# Side-chain substitutions in a minibinder for the recombinase XerC

An arginine near the C-terminus of the target stood out in the modelled site, ringed by acidic side chains from the binder. The target was the Bacillota tyrosine recombinase XerC, and the binder was a three-helix protein of 90 residues. All structures and binding effects described here were computed, not measured.

Target sequence: MDIEIREFITYLHNTKKTSANTEISYQRDLKKMAEFLKERGIRNYKDVKELELEGYISYMEREKFASSSISRSVASMRAFFQYLWKEGVIAEDPADNLKPPKVEKRAPEILTIEEVDKLLQQPKLDTPKGIRDSAMLELLYATGMRVSEMLHLQIFDVNLQFGYVVCNENGKERIIPIGIPCKKAMERYLQTARTVFVKDEKETALFTNCSGKAMSRQGFWKVLKGYADDAGIKRDIAPHTLRHSFAVHMLQNGADIRSVQEMLGHSDISTTQVYLGMNMNKMRDVYMKTHPRH

Starting binder sequence: MSEEERRRRRAAEEVVRMQEEILRNLERLAREIRNPEHREEFRRIANRVRGYMEQLLRERDPERGEIIFDVIERFLRRVLGILYEDEEEQ

This is the structural model for those sequences.
Amino acid sequence: MDIEIREFITYLHNTKKTSANTEISYQRDLKKMAEFLKERGIRNYKDVKELELEGYISYMEREKFASSSISRSVASMRAFFQYLWKEGVIAEDPADNLKPPKVEKRAPEILTIEEVDKLLQQPKLDTPKGIRDSAMLELLYATGMRVSEMLHLQIFDVNLQFGYVVCNENGKERIIPIGIPCKKAMERYLQTARTVFVKDEKETALFTNCSGKAMSRQGFWKVLKGYADDAGIKRDIAPHTLRHSFAVHMLQNGADIRSVQEMLGHSDISTTQVYLGMNMNKMRDVYMKTHPRH
Amino acid sequence: MSEEERRRRRAAEEVVRMQEEILRNLERLAREIRNPEHREEFRRIANRVRGYMEQLLRERDPERGEIIFDVIERFLRRVLGILYEDEEEQ
Repeated sequence: MDIEIREFITYLHNTKKTSANTEISYQRDLKKMAEFLKERGIRNYKDVKELELEGYISYMEREKFASSSISRSVASMRAFFQYLWKEGVIAEDPADNLKPPKVEKRAPEILTIEEVDKLLQQPKLDTPKGIRDSAMLELLYATGMRVSEMLHLQIFDVNLQFGYVVCNENGKERIIPIGIPCKKAMERYLQTARTVFVKDEKETALFTNCSGKAMSRQGFWKVLKGYADDAGIKRDIAPHTLRHSFAVHMLQNGADIRSVQEMLGHSDISTTQVYLGMNMNKMRDVYMKTHPRH
Repeated sequence: MSEEERRRRRAAEEVVRMQEEILRNLERLAREIRNPEHREEFRRIANRVRGYMEQLLRERDPERGEIIFDVIERFLRRVLGILYEDEEEQ
């Protein structure tokens, strides 16, 4: 295995006139790849398939290699296996379709149950503003609805006697049950805080700013970031963070996936992300039953 | 056929059903992507997922099976990233 790497580096030096830095870098990266393959029982490059190389990329991500280091390793592997294929050492190029993993994280991070509890406890219940803010955070977590959906709610969309809210988006209506903590927070808000803010009896928005007008998205975002800072949450909270956290926590607590999808909306990316992750974990568990020794 | 072999066969059949469900969801999501470049990349990766799922059914070594799962999970993260990118352009 090391002989082929040395021959490849000699080829690069003599034929392609590559820099010494590139040659040293490629040799180092390819030696690490060879060590990974040897540890998995692969002693001959003829036995290397696409899976083994994709598995090495997954290993480097799991071991927290820098994105630039992974990209460089992919480049070295593509060049090396193309060389082996052209020299007739291997029949097929297993690296032909390799691409470096994405550099940027796209999925929203989740909050732990403990972090959610801290966040929901930050509003002070001795002021009308804190009572409102507590109700907004409790509702978002209890229902997983989007911030825009919550801010468009009217007082007639909430039924506290039977414990549900009616959420409407793009003409699609869904009824979402709310639990006791959310119900209590909403009752306190409606009975004691909203009446302080809203003097115009024609205002039907559920959540208002302190002037009694419907709460804006920007206004709510400022409120959320303030409480996240107060709770000691160091990472950035994306607009979907509470929705994704709700979905994950519900499913971890045994909620039926179809019920969660109905609450969040069937085409929601957060629900899809959780669904795929759960199905993969379940499939892995079931797969292990086909191999009793391991 | 022993009881152990019947149990293994039922588990293998369950894996096939779960794979089919995942693949159906990927195809549904692909049809909802609006940006043609995102959709093409998504389908390319989804096709790779299908290939690895088929390989998983033939794999007898649990350690290699774990590698296949790790690779499938990485590709699923990539397709989710494409969905978020496509949604952000809307």

That arginine, Arg284, lay among the target's Met280, Met283 and Tyr287. A second target patch surrounded Leu51 and Glu54, and binder helix 3 spanned both. Each mutant was compared with the parent sequence, meaning the best design up to that point.

## 1. Arginine 64 to lysine

Arg64, in binder helix 3, formed a salt bridge with target Glu52. With lysine in its place, predicted binding was essentially unchanged, and the parent sequence was retained. Lys64 only grazed Glu52, while binder Phe69 gained contact with target Met288, suggesting that the bridge was dispensable.

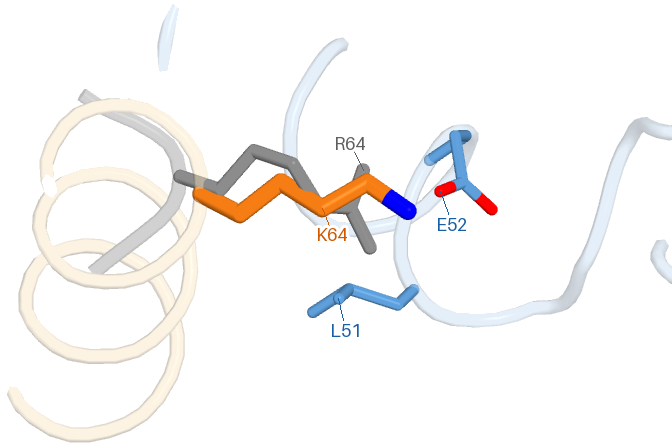
Arginine 64 to lysine beside target Leu51 and Glu52, with the old side chain gray, the new one orange and target residues blue. The close-ups each come from a single predicted structure, whose polar contacts are dashed; some don't hold up in repeat predictions, and the text doesn't count them.

## 2. Leucine 56 to phenylalanine

In binder helix 2, Leu56 rested against target Tyr287. The phenylalanine mutant was predicted to bind more weakly and was discarded. Phe56 still met Tyr287, but the backbone hydrogen bond from binder Glu59 to that tyrosine disappeared, as did contact between binder Val15 and target Met283. The larger ring may have crowded its neighbours.

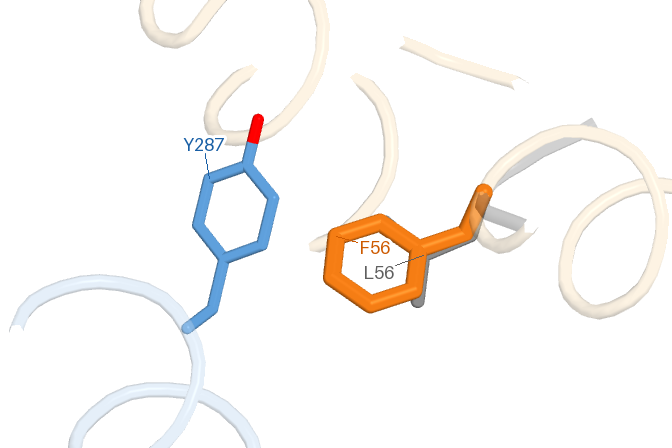
Leucine 56 to phenylalanine, with target Tyr287.

## 3. Leucine 83 to proline

Leu83, late in binder helix 3, touched target Ile269. Proline made predicted binding far weaker and was rejected. The mutant could not be placed reliably on the target. Proline lacks a backbone amide hydrogen and probably disrupted the helix.

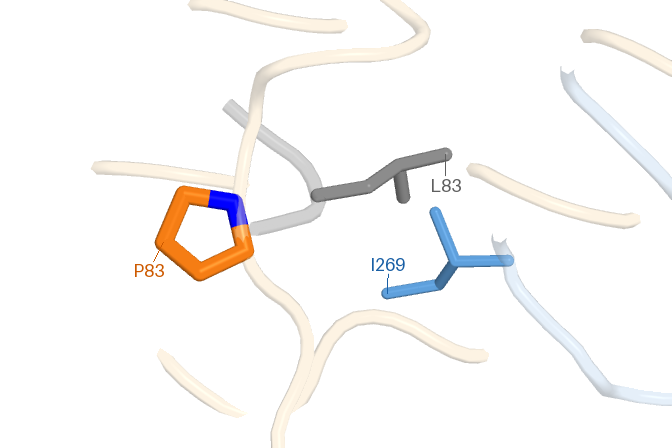
Leucine 83 to proline, superimposed on the parent pose near target Ile269.

## 4. Leucine 56 to isoleucine

Binder Leu56, lying against target Tyr287, was next exchanged for its isomer. Predicted binding stayed level, so leucine remained. Ile56 preserved the tyrosine contact, which suggested that this position tolerated altered branching better than aromatic bulk.

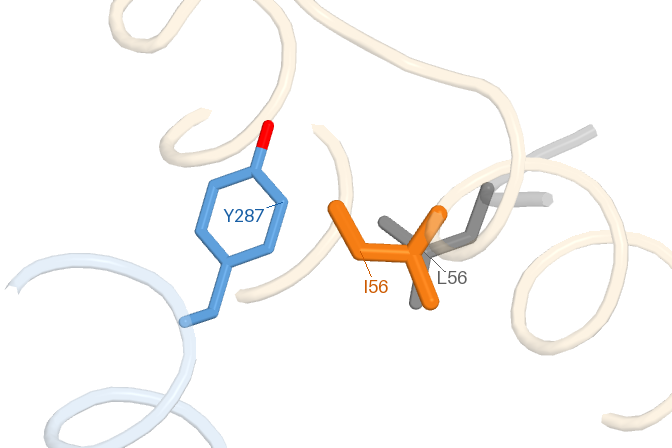
Leucine 56 to isoleucine, with target Tyr287.

## 5. Phenylalanine 69 to aspartate

Phe69 of binder helix 3 sat among target Met280, Met283, Arg284 and Tyr287. Predicted binding was weaker with aspartate, which was not kept. Asp69 scarcely reached Met283 and Arg284, the binder shifted, and its Glu21 lost a hydrogen bond to target Tyr275. A small carboxylate apparently could not replace the ring's nonpolar surface, even beside an arginine.

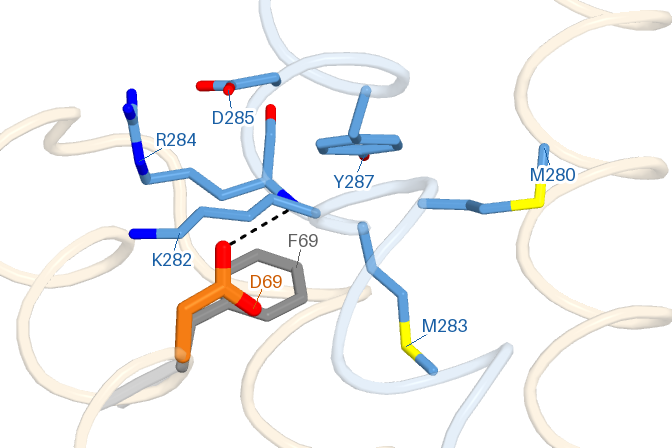
Phenylalanine 69 to aspartate among target Met280, Met283, Arg284 and Tyr287.

## 6. Isoleucine 67 to leucine

Ile67, in binder helix 3, leaned on target Leu51. The leucine mutant was predicted to bind more tightly and became the parent sequence. Leu67 kept that contact and also reached target Arg40 and Gly55. Moving the branch point outward probably improved the fit, and leucine's greater preference for helices may have helped.

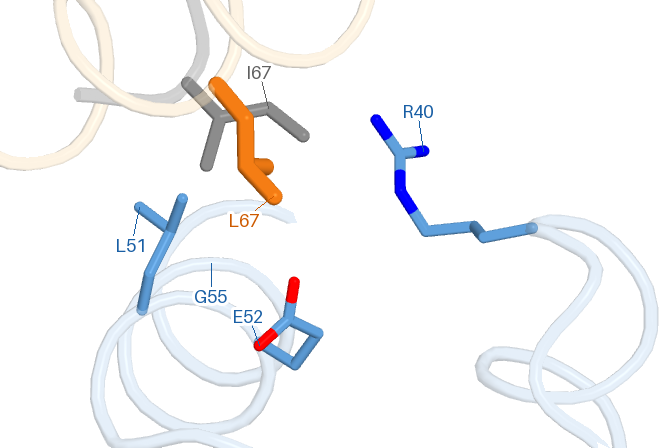
Isoleucine 67 to leucine, with target Arg40, Leu51, Glu52 and Gly55.

## 7. Asparagine 25 to glutamate

Asn25 of binder helix 1 lay against target Tyr275. With glutamate, predicted binding was stronger, and this mutation joined Leu67 in the parent sequence. Glu25 met the same tyrosine, while binder Ile22 gained contact with target Met280 and binder Glu21 lost its packing against Tyr275. No new salt bridge explained the gain, although glutamate may have stabilized the helix.

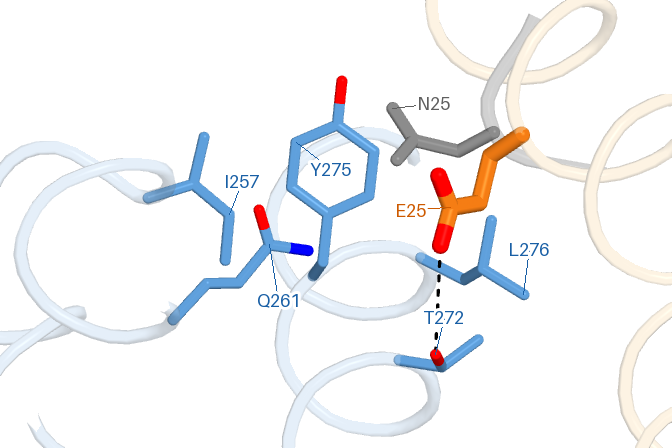
Asparagine 25 to glutamate near target Thr272, Tyr275 and Leu276.

## 8. Arginine 74 to glycine

In binder helix 3, Arg74 formed a salt bridge with target Glu54, hydrogen-bonded to its backbone and to target Ser58, and touched target Ile57 and Glu61. The glycine mutant was predicted to bind about as tightly and was not adopted. Gly74 barely brushed Ser58 and Glu61. New contacts elsewhere, including binder Asp70 packing against target Arg62, may have compensated.

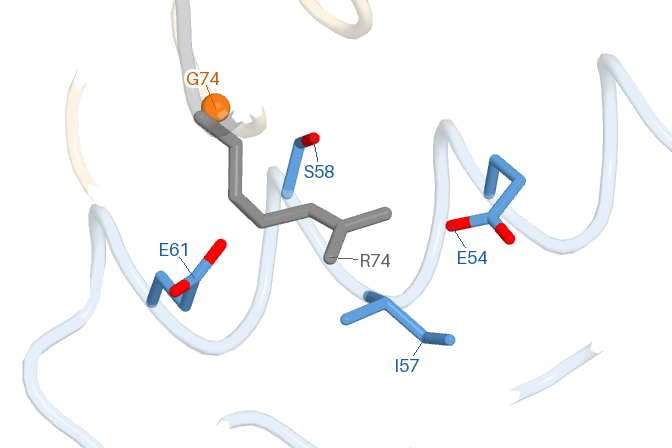
Arginine 74 to glycine, with target Glu54, Ile57, Ser58 and Glu61.

## 9. Leucine 67 to arginine

In the current parent sequence, Leu67 contacted target Leu51 and Gly55. Arginine gave weaker predicted binding, so leucine stayed. Arg67 gave up those contacts and lay against target Arg40, so lost nonpolar packing and repulsion between positive charges were both plausible causes.

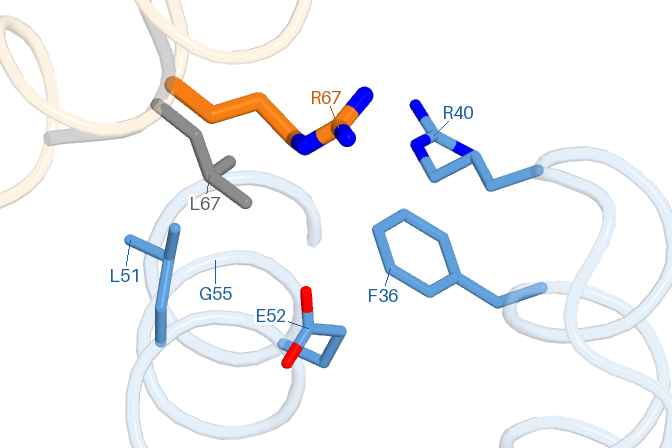
Leucine 67 to arginine near target Phe36, Arg40, Leu51 and Gly55.

## 10. Alanine 11 to glutamine

Ala11, in binder helix 1, touched target Thr290. Glutamine made no appreciable difference to predicted binding and was not carried forward. It additionally reached target Val286, but this contact seemed to contribute little.

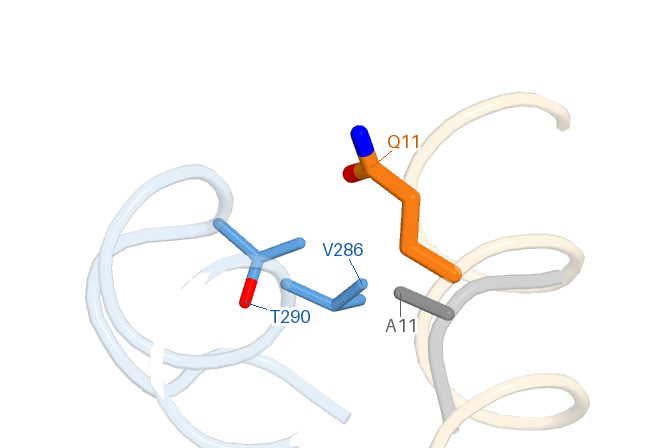
Alanine 11 to glutamine, with target Val286 and Thr290.

## 11. Glutamate 88 to aspartate

Near the binder's C-terminus, Glu88 had no persistent partner on the target. Shortening it to aspartate left predicted binding much the same, and the parent sequence stood. Asp88 formed a salt bridge with target Arg106, but such pairs probably yield little at a mobile helix end where water competes.

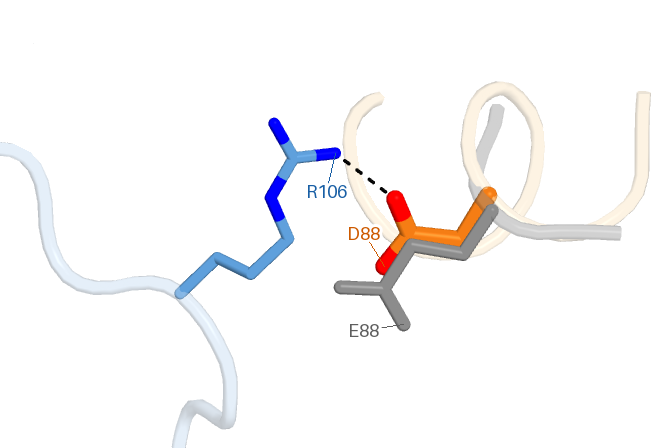
Glutamate 88 to aspartate, with target Arg106.

## 12. Methionine 53 to glycine

Met53 of binder helix 2 made only glancing contact with target Met283. The glycine mutant was predicted to bind more weakly and was dropped. Gly53 had no stable target contact, and helix 1 changed partners, with binder Met18 leaving target Val286 and binder Gln19 leaving Met283. The methionine may have supported the helical bundle in a way that flexible glycine could not.

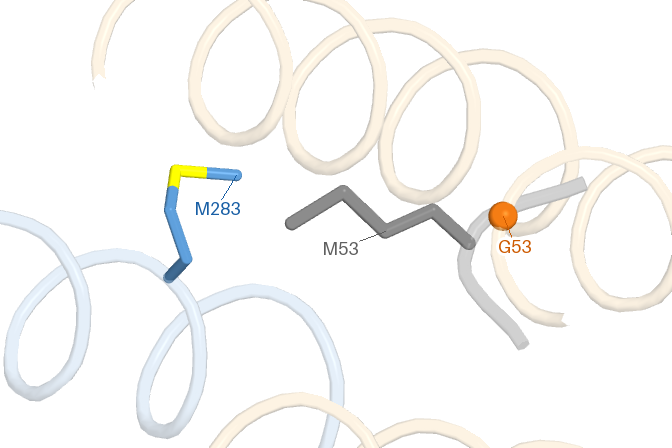
Methionine 53 to glycine, with target Met283.

## 13. Glutamate 73 to histidine

Glu73, in binder helix 3, lay along target Met280 and formed a salt bridge with target Arg284. Predicted binding was weaker with histidine, so glutamate was retained. His73 lost the bridge and hardly touched Met280. A mostly neutral ring was presumably a poor substitute for a flexible, negatively charged side chain.

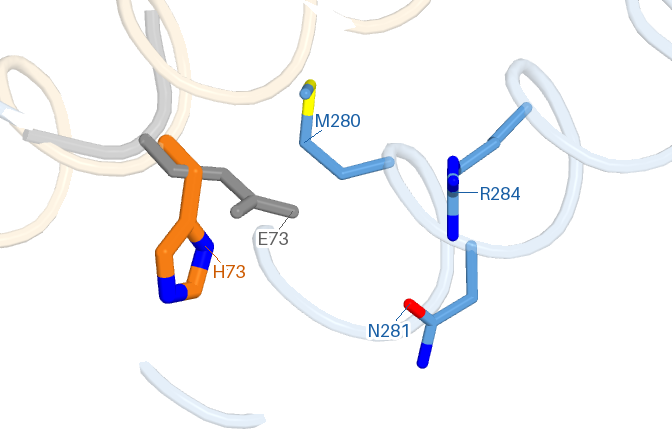
Glutamate 73 to histidine, with target Met280, Asn281 and Arg284.

## 14. Arginine 60 to proline

From the loop between binder helices 2 and 3, Arg60 skimmed target Tyr287 and His291. The proline mutant showed similar predicted binding and did not replace the parent sequence. Pro60 lightly touched His291, and binder Glu59 lost its backbone hydrogen bond to Tyr287, while helix 1 gained contacts. A loop probably accommodated proline more readily than a helix did.

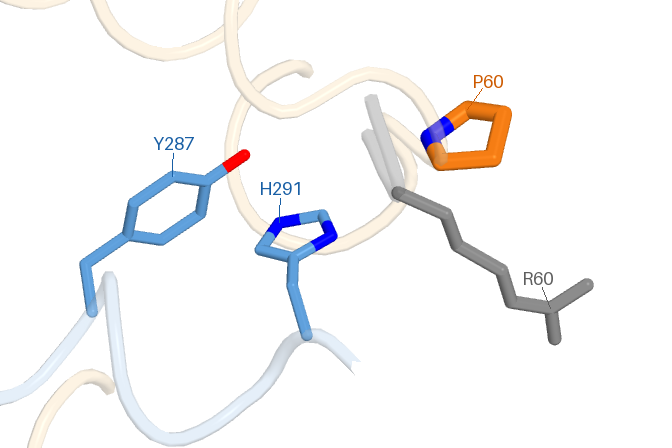
Arginine 60 to proline, with target Tyr287 and His291.

## 15. Valine 71 to leucine

Val71 of binder helix 3 rested on target Glu54. This mutant was predicted to bind far more weakly and was rejected. Leu71 touched target Leu51 as well as Glu54, but binder Arg74 lost its hydrogen bond to the Glu54 backbone, and binder Phe75 lost contact with that residue. The longer side chain may have wedged the surfaces apart, although the contacts did not fully explain so large an effect.

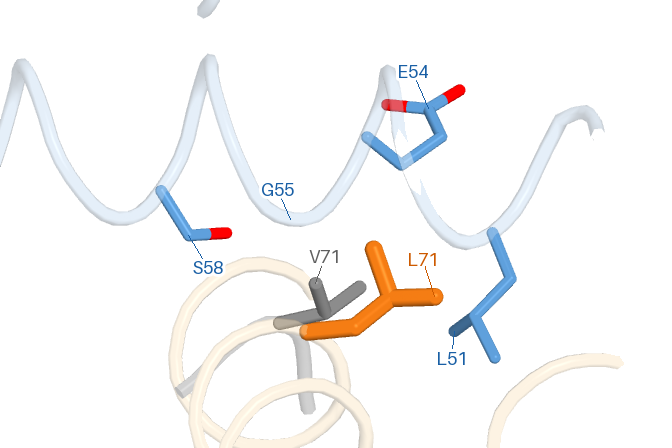
Valine 71 to leucine, with target Leu51, Glu54, Gly55 and Ser58.

## The resulting design and the preferences of the site

The best design combined isoleucine 67 to leucine with asparagine 25 to glutamate. It was predicted to bind more tightly than the starting binder, and its interface was modelled with confidence.

Final binder sequence: MSEEERRRRRAAEEVVRMQEEILRELERLAREIRNPEHREEFRRIANRVRGYMEQLLRERDPERGELIFDVIERFLRRVLGILYEDEEEQ

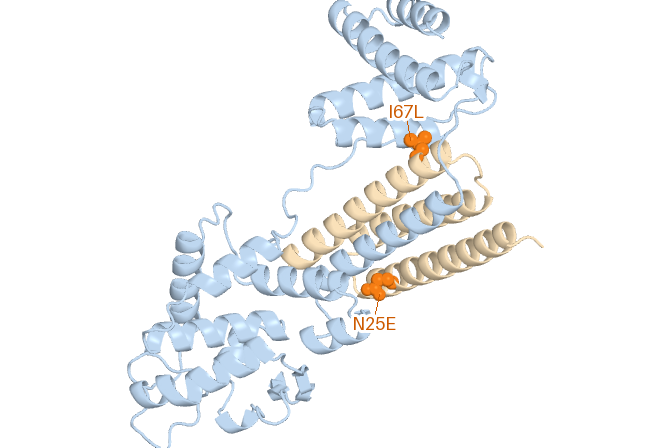
The final complex, with the target pale blue, the binder pale orange and the side chains that differ from the start as orange spheres.

The predictions favored a binder whose third helix matched both target patches. Around target Met280 and Arg284, this meant a large nonpolar side chain at binder position 69 and an acidic one at 73, supplied by phenylalanine and glutamate. Around target Leu51 and Glu54, it meant leucine at binder position 67 and compact valine at 71. Elsewhere on the binder, the models preferred glutamate at 25 beside target Tyr275, leucine or isoleucine at 56 beside target Tyr287, and methionine over glycine at 53.

The predictions argued against extra bulk at binder positions 56 and 71, positive charge at 67, and proline at 83 within the helix. The mutations tried at 11, 60, 64, 74 and 88 were roughly neutral, so gaining or losing a contact was not in itself a reliable guide to predicted binding.